Tuning a minibinder against the DNA-binding protein HU

The starting design is a helical minibinder of 80 residues, modelled against the DNA-binding protein HU from Gammaproteobacteria. Its first two helices lie across the target's helices and a neighbouring strand and loop.

Target sequence: MRKPDLVDAIADRTDLTKDKATDALNVLLDEITKALERKESVNLIGFGSFESRERGARMGKNPQTGEPIQIKASTTVGFKPGKALKEAVND

Starting design: SNSSNETEVLIIINLLILAKEPEKLKVAFDLAKNAKLSKKEKKKIRKKLKKHVSKEHYDRLKKLAKKNGVDIFAGDDDDQ

Predicted complex (target, then binder):
Amino acid sequence: MRKPDLVDAIADRTDLTKDKATDALNVLLDEITKALERKESVNLIGFGSFESRERGARMGKNPQTGEPIQIKASTTVGFKPGKALKEAVND
Amino acid sequence: SNSSNETEVLIIINLLILAKEPEKLKVAFDLAKNAKLSKKEKKKIRKKLKKHVSKEHYDRLKKLAKKNGVDIFAGDDDDQ
């Protein structure tokens, strides 16, 4: 399923035009992205939560030389399903 | 039907909570205006907003909704 298919599903299930369904979906995705860039979590009511997960910078070893190397800090995105979503997938 | 309106209500609630900029909030307000929501559905939206946003954020949404001609807060004083 691709983004245009989601837009069609929203429009089919609501009184929205495809343009309005596209706008709603784009605002939702953009706000989720912006919140995660700020290291904030996002709770979608009736669905689940997105969260930013950080790993700090640390020292490792070059496996060939044994010399210390710095491993950069990184950020990943996690998703925690809500109760309704967990129930739906186990139907 | 009710399942179609439930989907629209959830979309509106999540957009109102998440959208920070007035131009993006207008998308949510346009949806609310076009959805022909019942008084019961509007009350549900207000209840969810009160639960999930600060009082300051809620009052801002109320002011902006009025400015955009959206009546989802029209019964707010009667929610007691």

The binder's first helix supplies most of the interface, reaching from target R13 and T14 to target L44 and I45. The second rests against target L16, D23 and V27, while the third touches target I45. Each round compares a variant with the current lead, the best design up to that point. All structures and effects described here are computed predictions, with no experiment behind them.

What happens when the binder takes S4D and N14L together?

Result: Predicted binding is far weaker, and the variant cannot be placed reliably. S4, in the opening loop, only grazes target R13 and T14. N14, in helix 1, sits against target L44 and I45 and hydrogen bonds to the I45 backbone, which a leucine side chain cannot do.

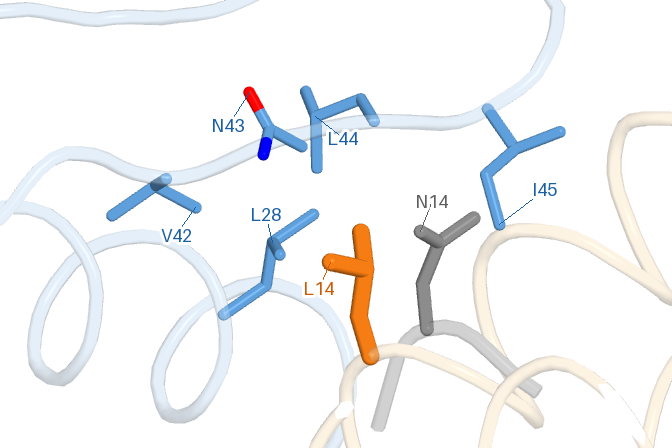
N14L near target L44 and I45, with the old side chain gray, the new one orange and target residues blue. In every panel, a dashed line is a polar contact in that particular model; the discussion ignores those that don't recur across predictions.

What does S4D do alone?

Result: Predicted binding is about the same. The aspartate forms a salt bridge with target R13 to no clear benefit, so the starting design remains the lead. This points to N14L as the cause of the previous loss.

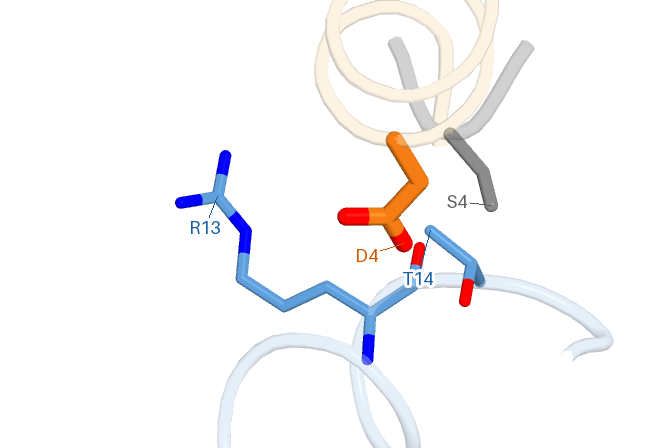
S4D beside target R13 and T14.

How does K24M, in helix 2, fare?

Result: It gives weaker predicted binding, with an uncertain binding position. The lysine lies against target V27 and pairs with target D30. Methionine removes a positive charge near target K34, but the lost salt bridge probably matters more.

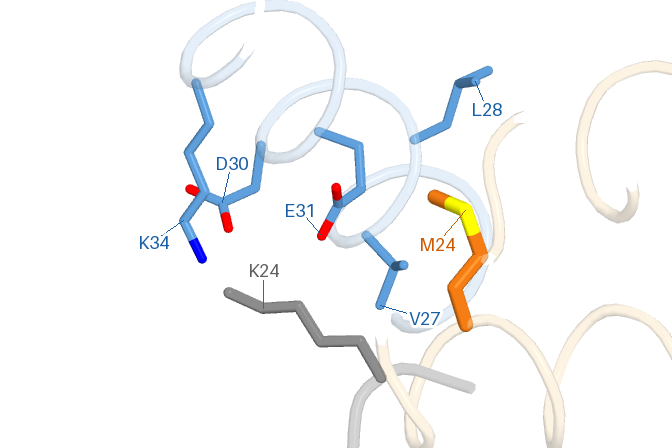
K24M among target V27, D30 and K34.

What about T7L in helix 1 with N34D in helix 2?

Result: Predicted binding is far stronger, and both mutations enter the current lead. L7 trades threonine's hydrogen bond to target R13 for packing against it, while still touching target T14. D34 forms a salt bridge with target K20, where asparagine has no lasting contact. Binder E8 also gains a hydrogen bond to the backbone of target D15. Either mutation, or both, could account for the gain.

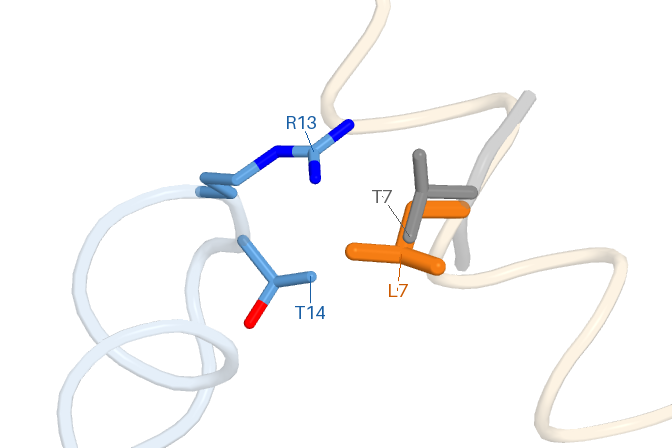
T7L next to target R13 and T14.

What comes of pairing V27M with H52I?

Result: The pair makes predicted binding much weaker, and no dependable complex emerges. Binder V27, in helix 2, fits against target D23 and V27, and H52, in helix 3, meets target I45. Methionine may be too long, or branched isoleucine a poor substitute for a flat ring.

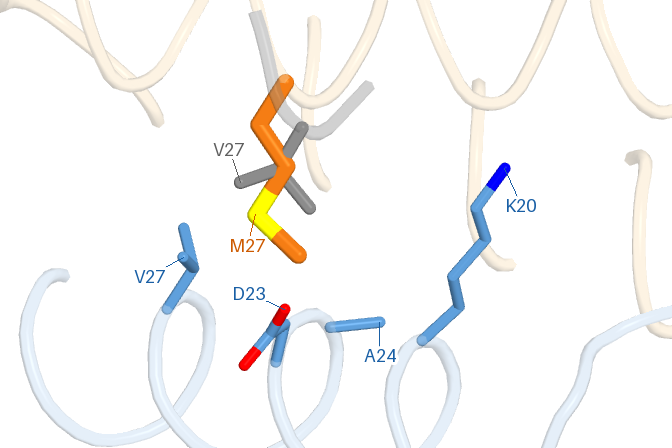
Binder V27M facing target D23 and V27.

And N14I with H52F?

Result: Predicted binding is again far weaker, with the binder's placement in doubt. Phenylalanine keeps a ring at the position facing target I45, though without histidine's polarity. Isoleucine cannot supply N14's hydrogen bond to the target backbone, a plausible cause that this pair does not isolate.

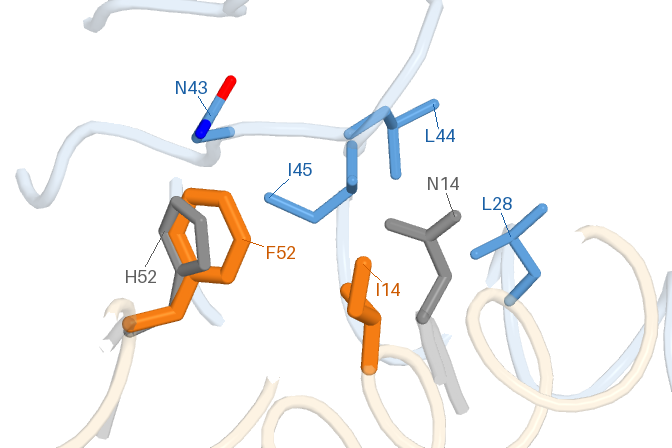
N14I and H52F, laid onto the earlier design's pose, near target L44 and I45.

How does the lead respond to L10V and V27A?

Result: It shows much weaker predicted binding and no settled position. In the lead, L10 of helix 1 leans on target I45, and binder V27 meets target D23 and V27. Both replacements are shorter and may leave gaps in that packing.

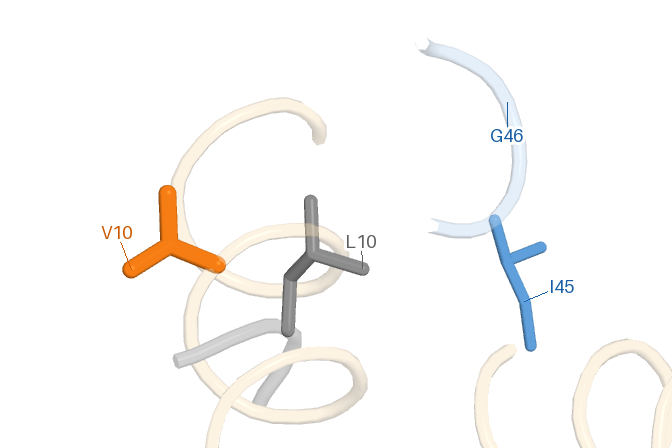
L10V beside target I45 and G46.

What if L10Y is combined with D34W?

Result: Far weaker binding is predicted, without a trustworthy arrangement of the chains. Tyrosine puts a larger, partly polar ring where leucine meets target I45. Tryptophan adds bulk and removes the charge that pairs with target K20. Either could disturb the fit.

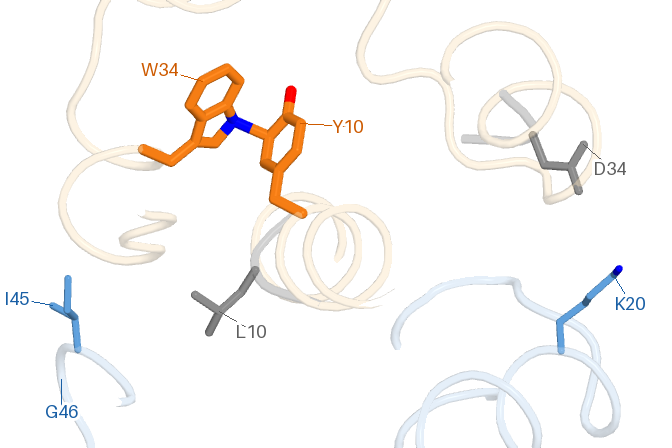
L10Y and D34W with target K20, I45 and G46.

What is the effect of L7V?

Result: Predicted binding is weaker. Valine keeps the contact with target T14 but no longer reaches target R13, although binder I13 settles against target I45. Leucine's extra length appears useful, suggesting that it contributes to the earlier gain.

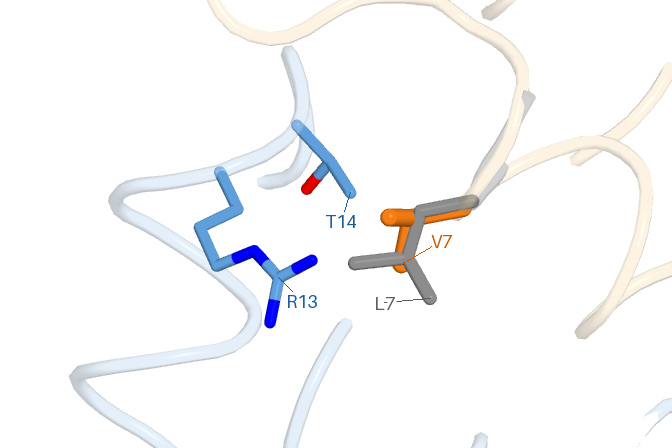
L7V alongside target R13 and T14.

How do the helix 1 mutations I13A and N14S perform?

Result: They leave predicted binding far weaker and the docking uncertain. I13 only brushes target I45 in the lead, though it might support the binder's own fold. Serine is polar like N14, but may be too short to reach the backbone of target I45.

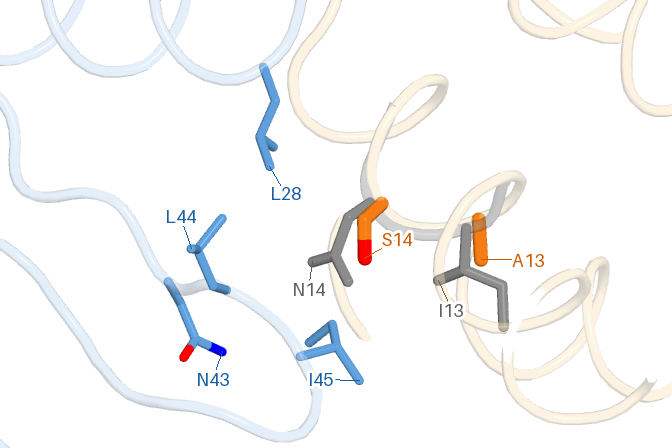
N14S and I13A, laid onto the earlier design's pose, by target L44 and I45.

What about L15V and L18I, further along that helix?

Result: Predicted binding becomes much weaker, and the model finds no convincing fit. L15 nestles among target A24, V27 and L28, while L18 meets target E31 and V42. Valine and isoleucine are also hydrophobic but branch next to the backbone, which may suit both this surface and the helix less well.

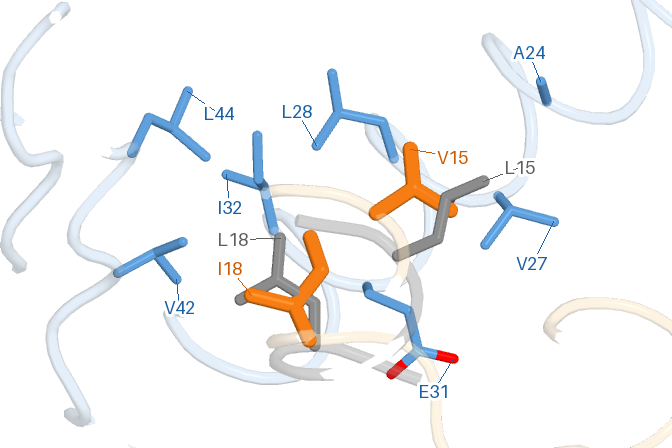
L18I and L15V among target A24, V27, L28, E31 and V42.

Where do N14M and K20R take the design?

Result: They take it to far weaker predicted binding, with no reliable placement. Binder K20, in a loop, only skims target E31 and R38, and arginine keeps its charge. Suspicion falls more on methionine, which cannot reproduce N14's hydrogen bond, although the mutations are not separated here.

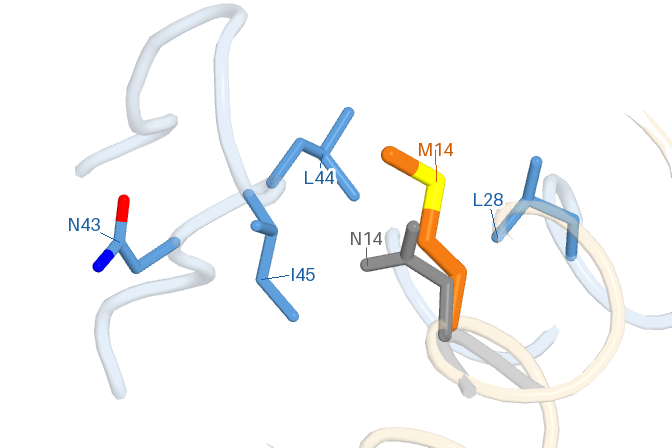
N14M near target L28, L44 and I45.

What do L10F and K20I do together?

Result: Predicted binding is much weaker. Phenylalanine extends position 10's contact from target I45 to G46 and F47, and binder I13 also meets I45. However, I20 makes no lasting contact, and packing is lost between binder E8 and target L16 and between binder L31 and target K20. The ring may gain local contact by shifting the rest of the interface, though K20I could share the blame.

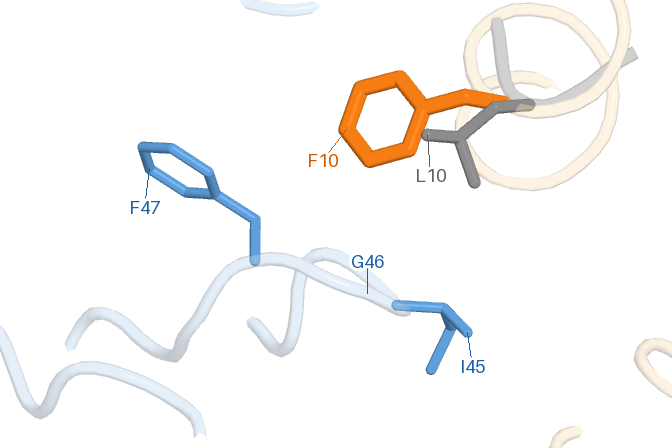
L10F against target I45, G46 and F47.

How does S4V compare with the lead?

Result: Its predicted binding is far weaker. Serine's faint contact with target R13 and T14 disappears, while binder K48 comes to rest on target I45. These contacts do not explain so large a loss.

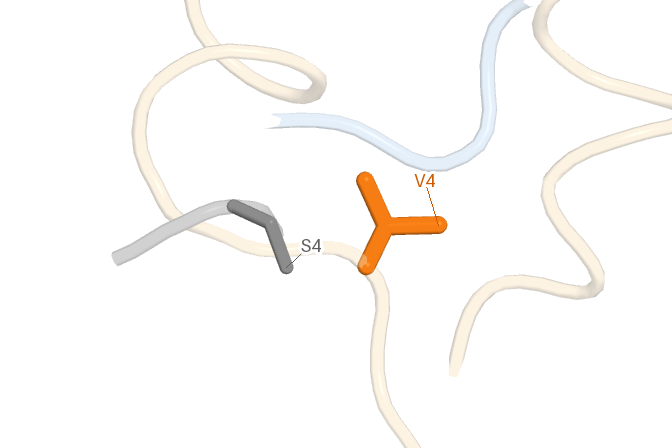
S4V, with the old binder laid onto the new pose and no target residue close enough to draw.

What does E8L, in helix 1, change?

Result: Predicted binding is stronger, and E8L joins T7L and N34D in the current lead. Glutamate touches target T14 and L16 and hydrogen bonds to the backbone of target D15, but sits near that residue's negative charge. Leucine keeps the packing and gives up the bond. Relief from charge repulsion probably outweighs that cost.

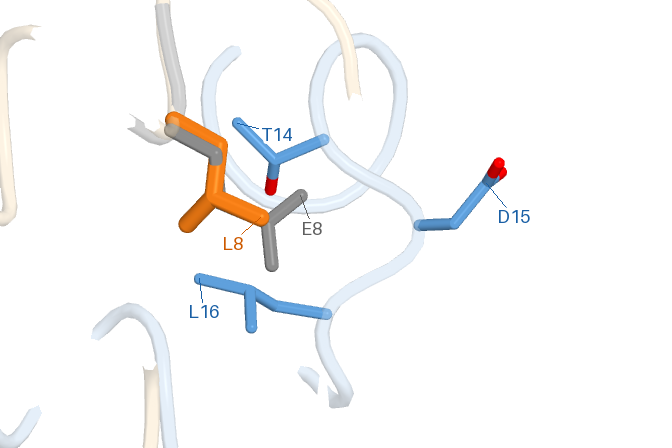
E8L beside target T14, D15 and L16.

What happens with L18K?

Result: Much weaker binding is predicted, and the binder's position is unresolved. Lysine could in principle pair with target E31, but leucine rests on both that residue and target V42. The site seems to need nonpolar packing more than an opposite charge.

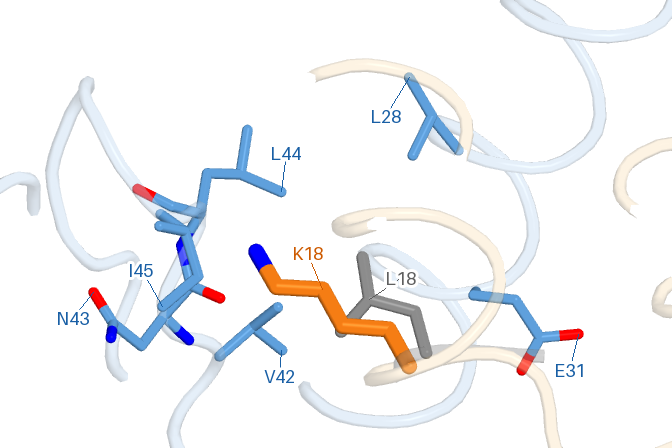
L18K, laid onto the earlier design's pose, near target E31 and V42.

What does N14L do by itself?

Result: Predicted binding is far weaker, with no credible complex. This time the loss belongs to position 14 alone. Leucine is close to asparagine in size, so the missing hydrogen bond to the backbone of target I45 is the likeliest reason.

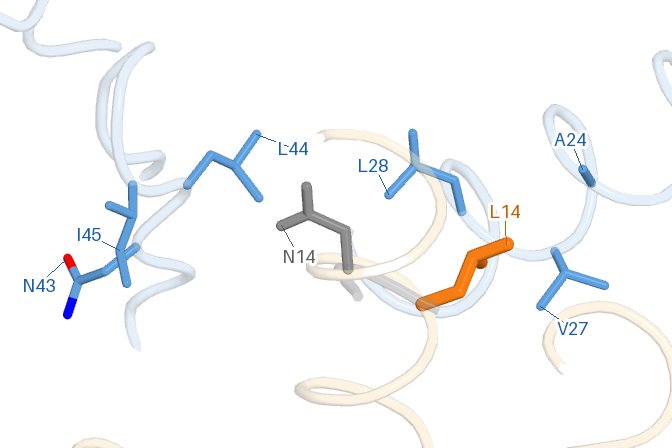
N14L with target L28, N43, L44 and I45.

How do I17V in helix 1 and L31V in helix 2 fare?

Result: Predicted binding grows stronger, and both are kept. V17 draws back to a light touch on target I45, while V31 retains leucine's contacts with target L16 and K20. Binder K24 gains packing against target E31, and D34 swaps its salt bridge with target K20 for packing. The smaller side chains may let the helices settle differently, but neither can be credited alone.

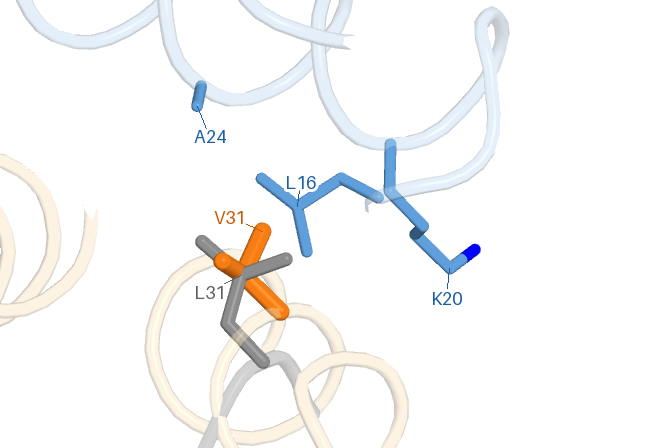
L31V near target L16, K20 and A24.

The best design overall carries T7L, E8L, I17V, L31V and N34D. Its predicted binding is far stronger than the starting design's, and its interface is modelled with confidence.

Final design: SNSSNELLVLIIINLLVLAKEPEKLKVAFDVAKDAKLSKKEKKKIRKKLKKHVSKEHYDRLKKLAKKNGVDIFAGDDDDQ

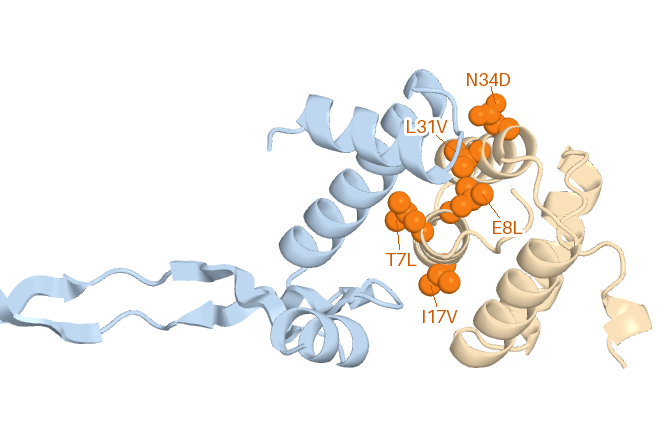
The final complex, with the target pale blue, the binder pale orange and side chains that differ from the start as orange spheres.

So what does HU want from a binder? The predictions favor a largely hydrophobic first helix with a polar anchor, N14, bonded to the backbone of target I45. Around it they favor leucines: at 7 and 8 against target R13, T14 and L16, at 10 against target I45, at 15 against target A24, V27 and L28, and at 18 against target E31 and V42. In helix 2, they favor lysine at 24, near the acidic target residues D30 and E31. Valines at 17, 27 and 31, aspartate at 34 and histidine at 52 also belong to the preferred set, although the evidence for these, as for 10 and 15, comes only from paired mutations.

The predictions argue against replacing N14, putting lysine at 18, using valine at 4 or 7, or leaving an acidic side chain at 8 beside target D15. They also counsel care in reshaping the central leucines, since a different hydrophobic side chain, even one that touches more of the target, need not bring stronger predicted binding.